Engineer: The target is 4a-hydroxytetrahydrobiopterin dehydratase from Bacteroidota, with this sequence: MWKKEDQKLVREFTFNSFAAALAFIQEVGLLAEAHHHHPTIINTHSQVRLELTTHDADHTITGKDYALAEAIDSLEATDPASSRRQ

The starting binder is an antibody Fv, with these heavy-chain and light-chain sequences: VH: QVQLVQSGAEVKKPGSSVKVSCKASGYTFTDYILSWVRQAPGQGLEYLGYIYPEYGTPNYNEKFKGRVTITADKSTSTAYMELSSLRSEDTAVYYCARDDDPDNNLDGPLVWGQGTMVTVSS VL: DVVMTQSPLSLPVTLGQPASISCRSSQSLVDDKGIIDLNWFQQRPGQSPRRLIYKASNRDSGVPDRFSGSGSGTDFTLKISRVEAEDVGVYYCMQTQFLRPTFGQGTKLEIK

Structure prediction before any mutation:
Amino acid sequence: MWKKEDQKLVREFTFNSFAAALAFIQEVGLLAEAHHHHPTIINTHSQVRLELTTHDADHTITGKDYALAEAIDSLEATDPASSRRQ
Amino acid sequence: QVQLVQSGAEVKKPGSSVKVSCKASGYTFTDYILSWVRQAPGQGLEYLGYIYPEYGTPNYNEKFKGRVTITADKSTSTAYMELSSLRSEDTAVYYCARDDDPDNNLDGPLVWGQGTMVTVSS
Amino acid sequence: DVVMTQSPLSLPVTLGQPASISCRSSQSLVDDKGIIDLNWFQQRPGQSPRRLIYKASNRDSGVPDRFSGSGSGTDFTLKISRVEAEDVGVYYCMQTQFLRPTFGQGTKLEIK
């Protein structure tokens, strides 16, 4: 579940393997390119932390962040290897 | 002056669908999240979901996912909420509401529509 | 989802006396910078809801200063220092810290 932290939308994902985490990151990358809006992606082993904020709006959360967050959540609904937490 | 004007009251049979409109004026429609909230008679407020009209991307309360559809028409500055497979417990006043700040959306609904009574009875 | 629990659910108050409404969340609503995404709403009989307080303690424009909000973590309070007849209605807390916002059950304030 996405939450607000320090003017960012943040969500953490845990996967079965490093390979599953990297596959998820690639799908997030495709969505980010389609939305012309890019997250901070932090990957440690099988864990991925995504942070969404709008730099041009003085690093605040805008509709762009909410739209991308919802698109990313749609990946989880169709991928059984996606998030194990939050 | 910022206004949200909703469509009129509806009476529906169980199993049908209802579509409530919310026409916005007095602000840039595409800059703000617009939320839908309902209230059954004598009951509390229940959040249905929201939409960011610029991208047309909705978010739904898990309870209503699969039955609710929230859309926005940028050309008419109008949002819509459609609830399908209606049951008697869906009888409620349905509100649209605009968020506070375009630069920090989802800070809570500030401007509310007048509400739309939807009655579901056999 | 984050569960918001209000108490009391019914609050009879004598005119001119203080009133206090509690709201508890199932998860912390405070981020690492101390920002609190907890809001308070008033709904007068027959009217649409009205936001009174945002970010736990900030009054919206036009809200009388007899209304105040406080709290942190999981425990929040709305206070009315001196209840007036126009304050009759139902009060709701709402969290927007998480992407799926949720309301408390409401507290009905009545004049004794």
């Amino acid at each position: 579940m996405w939450k607000k932290e320090d003017q960012k939308l943040v969500r953490e994902f845990t996967f079965n393997s490093f390979a599953a985490a990297l596959a998820f990151i690639q799908e997030v990358g495709l969505l980010a390119e389609a939305h012309h809006h890019h997250p901070t992606i932090i990957n440690t082993h099988s864990q991925v932390r995504l942070e969404l904020t709008t730099h041009d709006a003085d690093h605040t959360i805008t509709g762009k962040d909410y739209a991308l967050a919802e698109a990313i959540d749609s990946l989880e609904a169709t991928d059984p290897a996606s998030s194990r937490r939050q | 002056q910022v206004q949200l004007v909703q469509s009129g009251a509806e009476v529906k049979k169980p199993g049908s669908s209802v579509k409530v409109s919310c026409k916005a004026s007095g602000y840039t429609f595409t800059d703000y999240i617009l939320s839908w909230v309902r209230q059954a008679p004598g009951q509390g407020l229940e959040y249905l979901g929201y939409i960011y009209p610029e991208y047309g991307t909705p978010n739904y309360n898990e309870k209503f996912k699969g039955r609710v559809t929230i859309t926005a028409d940028k050309s008419t500055s109008t949002a819509y909420m459609e609830l399908s497979s209606l049951r008697s417990e869906d009888t409620a006043v349905y509100y649209c509401a605009r968020d506070d700040d375009p630069d920090n959306n989802l800070d809570g609904p500030l401007v509310w529509g007048q509400g739309t009574m939807v009655t579901v009875s056999s | 989802d984050v569960v918001m629990t209000q108490s009391p659910l019914s609050l009879p108050v004598t005119l001119g006396q203080p009133a206090s409404i509690s709201c508890r969340s199932s998860q912390s609503l405070v981020d690492d910078k101390g920002i609190i995404d907890l809001n308070w709403f008033q709904q007068r009989p027959g009217q649409s809801p009205r936001r009174l307080i945002y970010k736990a303690s900030n009054r919206d424009s036009g809200v009388p200063d007899r209304f105040s909000g406080s709290g942190s973590g999981t425990d929040f309070t709305l206070k009315i220092s001196r209840v007036e007849a126009e304050d009759v209605g139902v009060y709701y807390c709402m969290q927007t810290q998480f992407l799926r916002p949720t309301f408390g059950q409401g507290t009905k304030l009545e004049i004794k």

Which part of the target are we looking at?

Analyst: The site joins the target's N-terminal stretch, including a strand that carries Lys3, Lys4 and Glu5, with the loop residues Ile61 and Thr62 and the helix face from Gly63 to Glu70. Every structure and binding outcome here is a computational prediction rather than a measurement. Numbering is sequential along each chain and follows no antibody scheme.

Engineer: What happens with heavy-chain P58L+N104Y together with light-chain F98I?

Analyst: These sit in CDR-H2, CDR-H3 and CDR-L3, respectively. The starting design has no reliable placement on the target, so the old residues have no assignable contacts. The variant is predicted to bind more weakly and is dropped. Its placement is also uncertain, and no single replacement can be blamed.

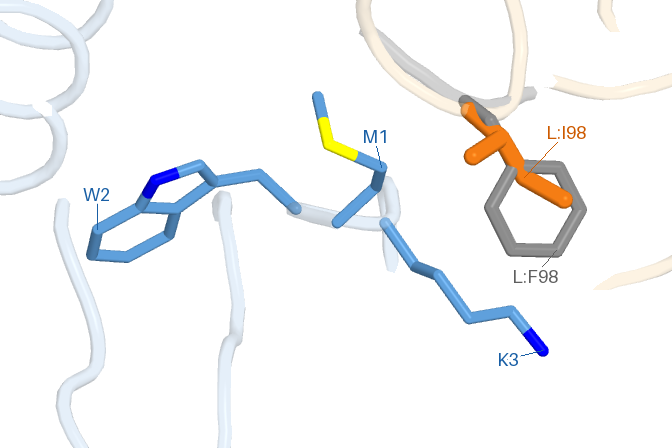
Light-chain F98I is shown with target Met1, Trp2 and Lys3, with the old side chain gray, the new one orange and the target's residues blue. Each close-up shows one of several predicted models, with close polar atoms joined by dashes; a bond that most other predictions lack is treated as absent in the text.

Engineer: What about heavy-chain D103L, in CDR-H3?

Analyst: The aspartate's partners are likewise unknown. Predicted binding is essentially unchanged, so the starting design stays. The leucine rests against target Ala57, but that contact brings no clear benefit.

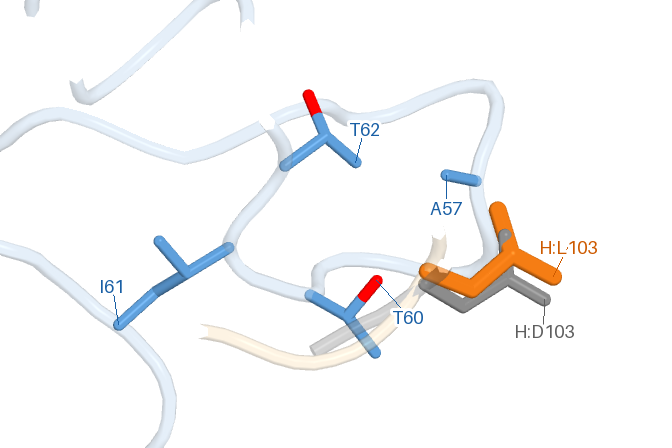
Heavy-chain D103L is shown with target Ala57, Thr60, Ile61 and Thr62.

Engineer: And heavy-chain L106I, further along that loop?

Analyst: This moves the branch point of a side chain whose contacts cannot be assigned. It is predicted to be tolerated, without a gain, and is not kept. How the antibody sits on the target remains unresolved.

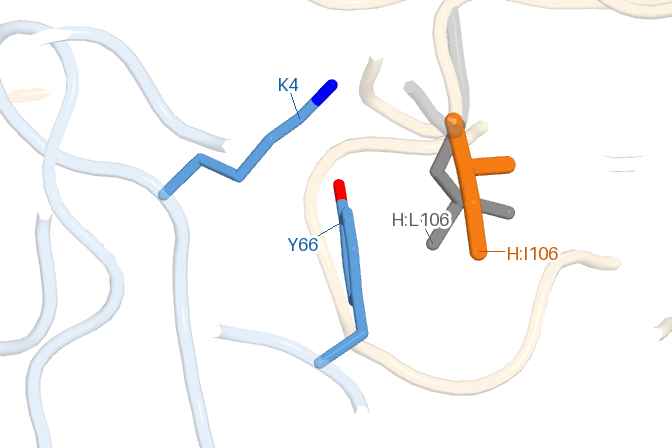
Heavy-chain L106I is shown with target Lys4 and Tyr66.

Engineer: How does heavy-chain Y52I fare?

Analyst: It replaces a CDR-H2 tyrosine, again without defined partners. Predicted affinity increases, and this becomes the best design so far. The antibody now has a defined position, with the isoleucine against target Gly63 and Tyr66. Glycine leaves the helix backbone exposed, and a compact hydrophobic side chain may fit there better than a long aromatic one.

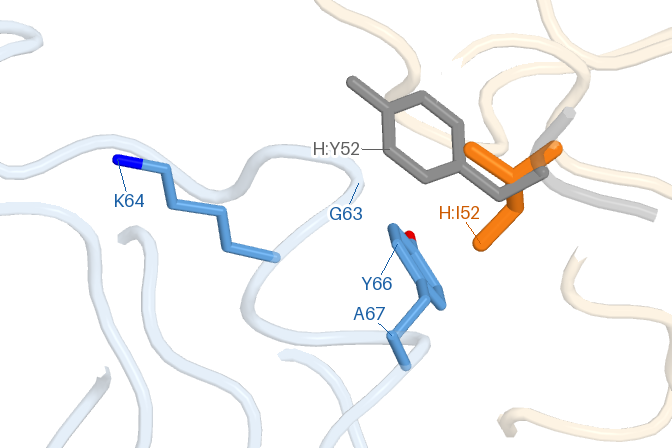
Heavy-chain Y52I is shown with target Gly63, Lys64, Tyr66 and Ala67.

Engineer: On that background, what does heavy-chain P58T do?

Analyst: This CDR-H2 proline only grazes target Glu70. The replacement is predicted to strengthen binding and is carried forward. Threonine makes the same marginal contact, so the contacts do not explain the gain. Releasing proline's constraint on the backbone is one possibility.

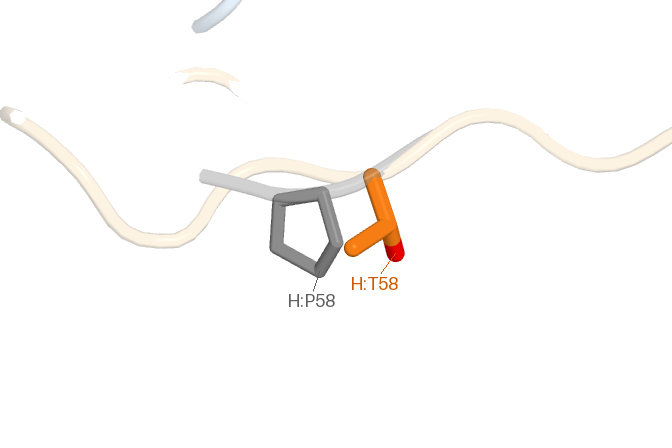
Heavy-chain P58T is shown, with no target residue close enough to be drawn.

Engineer: What about heavy-chain N105L?

Analyst: This CDR-H3 asparagine lies against target Ile61 and Tyr66 and hydrogen-bonds to the tyrosine. Predicted binding is reduced relative to the best design so far, so asparagine stays. Leucine keeps only the Ile61 contact, and the backbone hydrogen bond between heavy-chain Asp103 and target Gly63 also disappears. Leucine is similar in size but lacks the amide, which probably helps hold the loop in place.

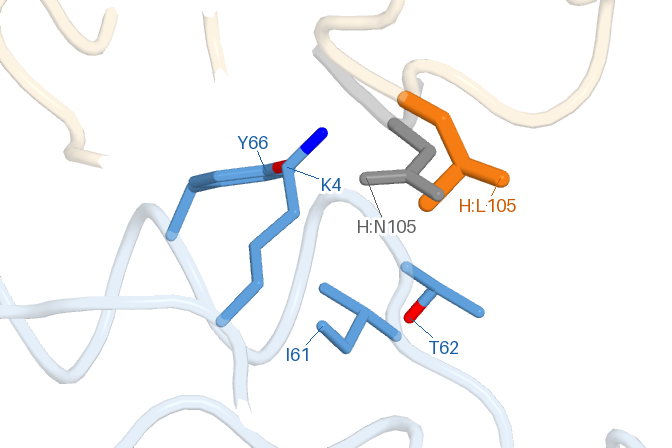
Heavy-chain N105L is shown with target Lys4, Ile61, Thr62 and Tyr66.

Engineer: And light-chain F98Q?

Analyst: The CDR-L3 phenylalanine contacts target Met1 and Lys3. Predicted affinity decreases, and the variant is set aside. Glutamine reaches only Met1, while neighboring light-chain Gln97 loses a hydrogen bond to the backbone of target Lys4. The ring probably offers a better surface for methionine and the hydrocarbon part of lysine.

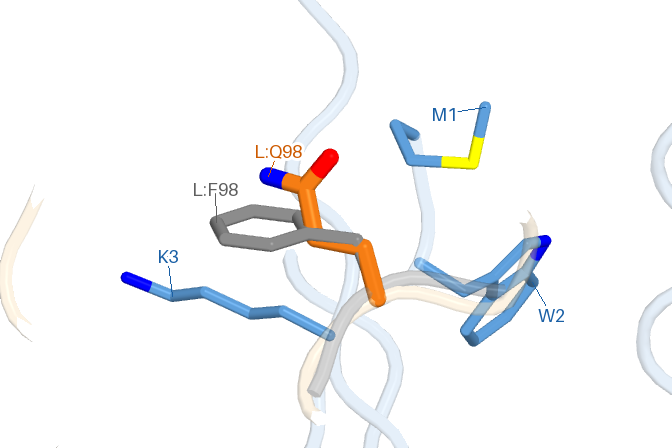
Light-chain F98Q is shown with target Met1, Trp2 and Lys3.

Engineer: What comes of heavy-chain T57E?

Analyst: This CDR-H2 threonine sits against Ala67 and Glu70 on the target helix. The replacement is predicted to weaken binding and is not kept. Glutamate retains both contacts, and heavy-chain Asn105 even gains a hydrogen bond to the backbone of target Ile61. The likely cost is a negative charge placed beside Glu70.

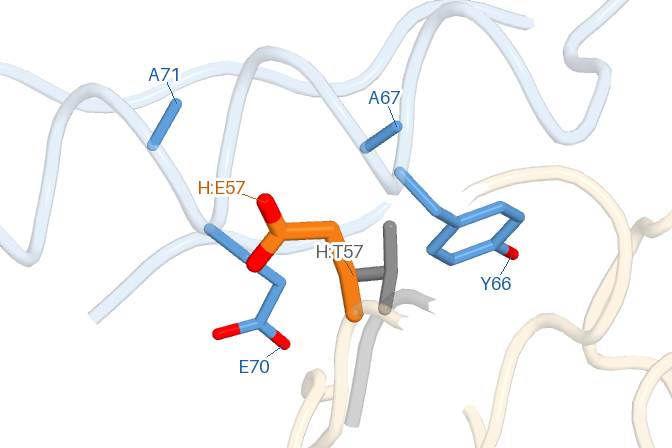
Heavy-chain T57E is shown with target Tyr66, Ala67, Glu70 and Ala71.

Engineer: How about heavy-chain Y50V, also in CDR-H2?

Analyst: The tyrosine makes only glancing contact with target Tyr66 and Glu70. The variant is predicted to bind far more weakly, so tyrosine stays. With valine, the antibody no longer has a dependable position on the target. Such light contacts hardly explain so large a loss, and the ring may instead support the surrounding binding loops.

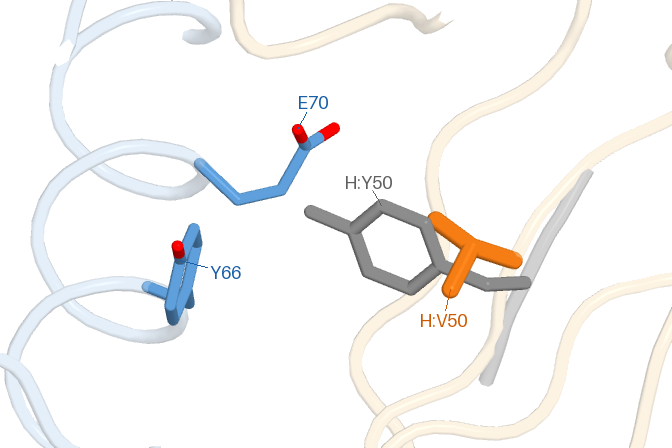
Heavy-chain Y50V is shown with target Tyr66 and Glu70.

Engineer: What does heavy-chain N104Y do as a single replacement?

Analyst: The asparagine's backbone hydrogen-bonds to the backbone of target Gly63. Predicted binding is reduced, and the best design so far stands. The tyrosine contacts target Thr62, Gly63 and Tyr66, and its backbone bonds to Tyr66 instead. Heavy-chain Ile33, Tyr50 and Thr57 also settle against Tyr66.

However, heavy-chain Tyr55 leaves target Ala67, heavy-chain Asn105 leaves target Ile61, and heavy-chain Asp103 loses its backbone bond to Gly63. The bulky ring appears to shift the interface, costing more than the added contacts return.

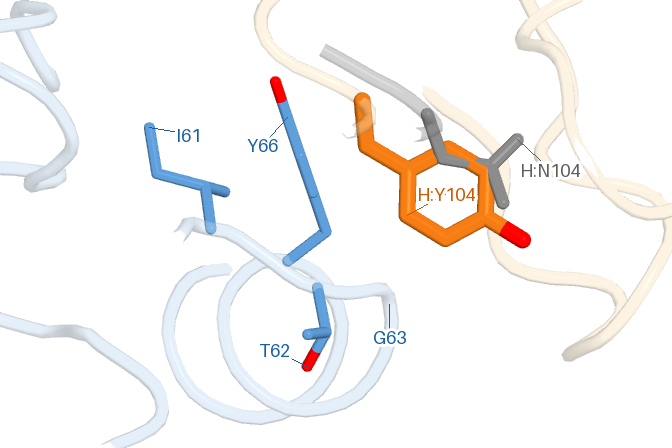
Heavy-chain N104Y is shown with target Ile61, Thr62, Gly63 and Tyr66, with the old binder laid onto the new pose.

Engineer: And heavy-chain L106F?

Analyst: The leucine leans on target Tyr66, and its backbone hydrogen-bonds to target Lys4 and Tyr66. The replacement is predicted to be damaging and is dropped. Phenylalanine keeps only the bond to Lys4. Heavy-chain Asp103 loses its bond to target Gly63, and heavy-chain Asn105 loses its contact with target Ile61 and its bond to Tyr66. The larger ring probably pushes CDR-H3 out of position.

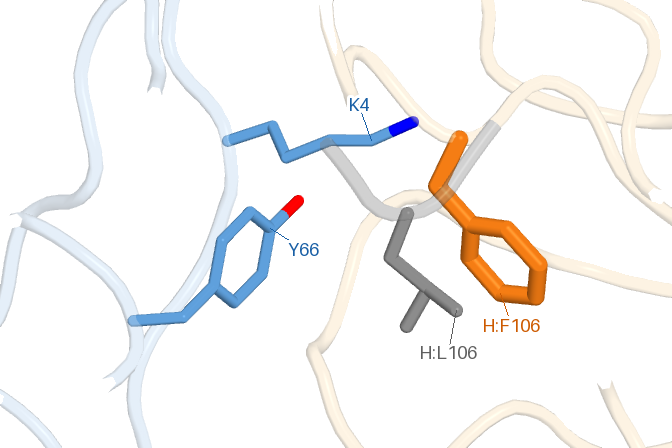
Heavy-chain L106F is shown with target Lys4 and Tyr66.

Engineer: What happens with heavy-chain D103N?

Analyst: In the best design so far, the aspartate touches target Thr62 and shares a backbone hydrogen bond with target Gly63. The variant is predicted to bind more tightly and takes its place. Asparagine makes the same contacts, so they do not explain the gain. Removing the charge may make the residue cheaper to bury. D103L also removes it without a gain, but in the starting design, whose unsettled placement could mask a benefit.

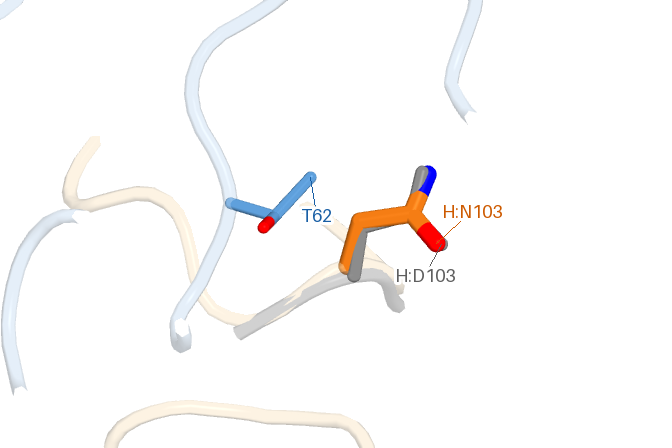
Heavy-chain D103N is shown with target Thr62.

Engineer: With that in place, how does heavy-chain N105M fare?

Analyst: The asparagine still contacts target Ile61 and Tyr66 and hydrogen-bonds to the latter. Predicted affinity decreases sharply, and the variant is discarded. Methionine touches both residues but lacks the hydrogen bond. Together with N105L, this suggests that hydrophobic contact cannot stand in for the amide here.

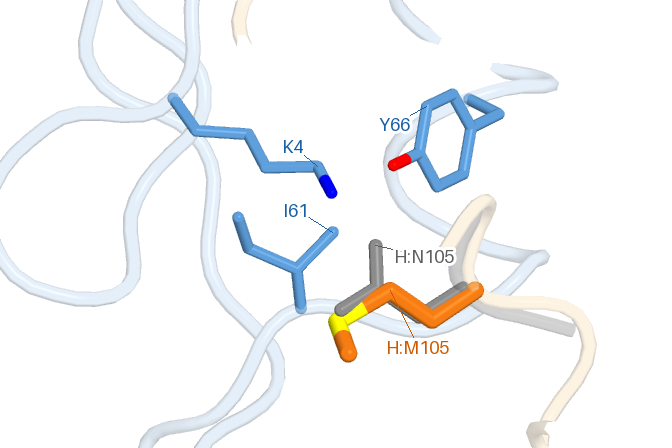
Heavy-chain N105M is shown with target Lys4, Ile61 and Tyr66.

Engineer: What about heavy-chain P102S?

Analyst: This CDR-H3 proline has no persistent contact with the target. Predicted binding is about the same, and proline stays. Serine finds no lasting partner either, and the loop does not seem to depend on proline's rigidity here.

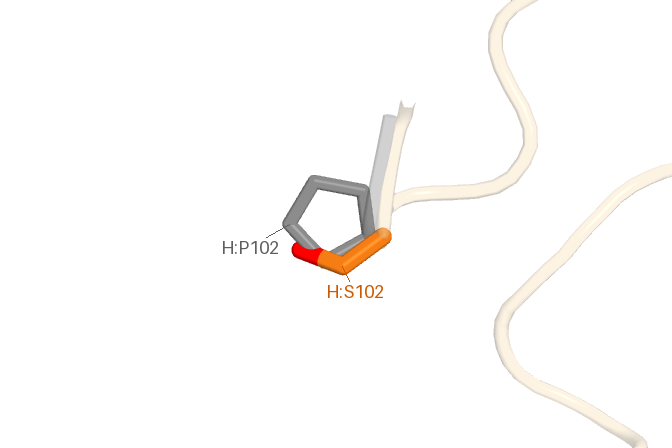
Heavy-chain P102S is shown, with no target residue close enough to be drawn.

Engineer: And heavy-chain N103L?

Analyst: The asparagine touches target Thr62 and bonds backbone to backbone with target Gly63. Leucine is predicted to be tolerated, with no clear advantage, so asparagine remains. Both interactions survive. A backbone bond needs no particular side-chain group, and the similar outcomes for two neutral residues fit the idea that aspartate's charge is the drawback.

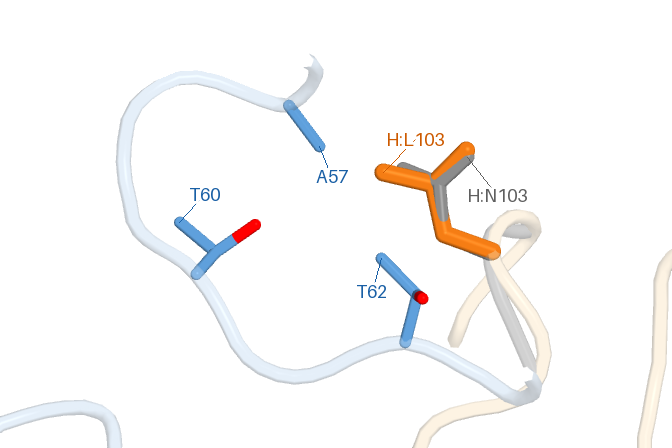
Heavy-chain N103L is shown with target Ala57, Thr60 and Thr62.

Engineer: What does heavy-chain Y50K do?

Analyst: In the best design so far, the tyrosine just brushes target Tyr66. The replacement is predicted to weaken binding greatly and is not kept. Lysine also brushes Tyr66, and heavy-chain Asn59 gains a hydrogen bond to target Glu70. But heavy-chain Asn103 loses its hold on target Thr62 and Gly63, and heavy-chain Asn105 its bond to Tyr66. This suggests that the ring helps position CDR-H3.

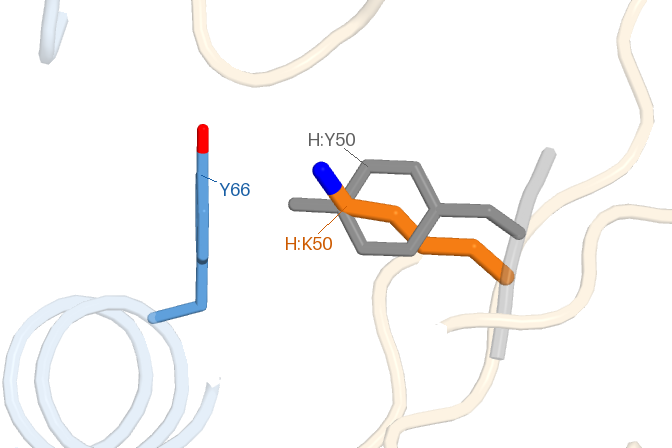
Heavy-chain Y50K is shown with target Tyr66.

Engineer: How about heavy-chain Y50R?

Analyst: It replaces the same tyrosine at the edge of target Tyr66. Predicted binding is greatly reduced, so tyrosine stays. Arginine forms a salt bridge with target Glu70, while heavy-chain Ile33 and Ile52 gain contacts with target Tyr66 and Ala67, respectively. Yet heavy-chain Asn103 again loses target Thr62 and Gly63, and heavy-chain Asn105 leaves target Ile61. A salt bridge apparently cannot make up for disturbing CDR-H3.

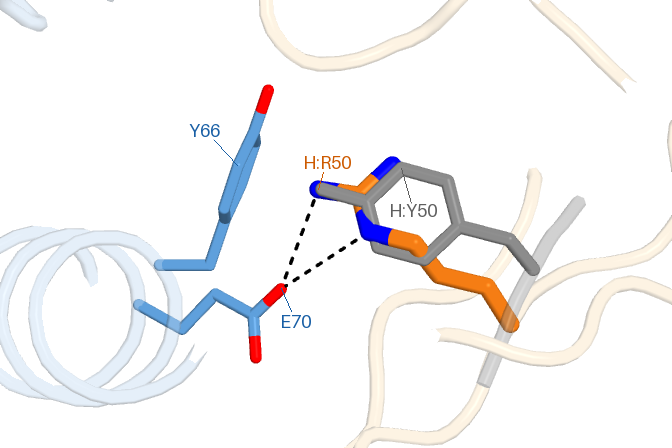
Heavy-chain Y50R is shown with target Tyr66 and Glu70.

Engineer: What happens with light-chain D32S+D37Y+L99T?

Analyst: In CDR-L1, Asp32 sits near the like charge of target Glu5, and Asp37 forms a salt bridge with target Lys4. In CDR-L3, Leu99 contacts target Trp2, Leu9 and Tyr66 and shares a backbone hydrogen bond with Trp2. The combination is predicted to be advantageous and becomes the best design so far.

Light-chain Ser32 hydrogen-bonds to Glu5 through both backbone and side chain, and light-chain Tyr37 lies against Lys4. Light-chain Thr99 gives up Leu9, keeps the other interactions and adds a side-chain hydrogen bond to the Trp2 backbone. Light-chain Gln97 also gains contact with target Lys3 and Lys4. Relieved repulsion and new hydrogen bonds plausibly help, but the replacements come together, so none can be credited alone.

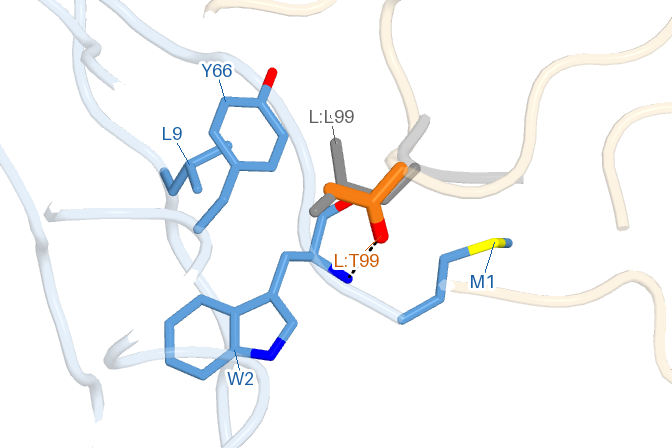
Light-chain L99T is shown with target Met1, Trp2, Leu9 and Tyr66.

Engineer: Which design is best overall?

Analyst: The one carrying heavy-chain Y52I+P58T+D103N and light-chain D32S+D37Y+L99T. It is predicted to bind far more tightly than the starting design, with a confidently modelled interface. Its sequences are: VH: QVQLVQSGAEVKKPGSSVKVSCKASGYTFTDYILSWVRQAPGQGLEYLGYIIPEYGTTNYNEKFKGRVTITADKSTSTAYMELSSLRSEDTAVYYCARDDDPNNNLDGPLVWGQGTMVTVSS VL: DVVMTQSPLSLPVTLGQPASISCRSSQSLVDSKGIIYLNWFQQRPGQSPRRLIYKASNRDSGVPDRFSGSGSGTDFTLKISRVEAEDVGVYYCMQTQFTRPTFGQGTKLEIK

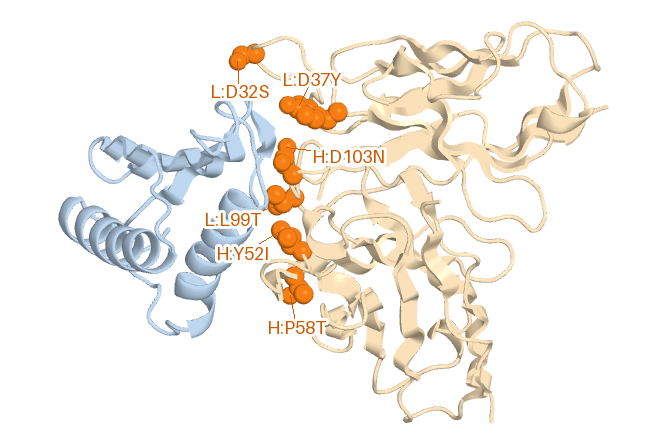
The whole final complex is shown with the target pale blue, the binder pale orange and the side chains that differ from the start as orange spheres.

Engineer: So what does this target want from a binder?

Analyst: Around target Gly63 and Tyr66, the predictions favor a closely fitted CDR-H3. That means a neutral residue at heavy-chain position 103, backbone bonds from there and from heavy-chain Asn104 to Gly63, the amide of heavy-chain Asn105 bonded to Tyr66, and leucine at heavy-chain position 106. In CDR-H2, they favor the aromatic Tyr50, the compact hydrophobic Ile52, the uncharged Thr57, and threonine over proline at position 58.

Along the target's N-terminal stretch, they favor light-chain Phe98 against target Met1 and Lys3, with CDR-L3 backbone bonds to target Trp2 and Lys4. Light-chain Ser32, Tyr37 and Thr99, all neutral and hydroxyl-bearing, are favored as a set.

On the heavy chain, the predictions disfavor aromatic bulk at positions 104 and 106, hydrophobic substitutes for Asn105, valine or a positive charge in place of Tyr50, and an acidic side chain facing target Glu70. New contacts do not improve predicted binding in these variants when they come at the expense of CDR-H3's hydrogen bonds to the target helix.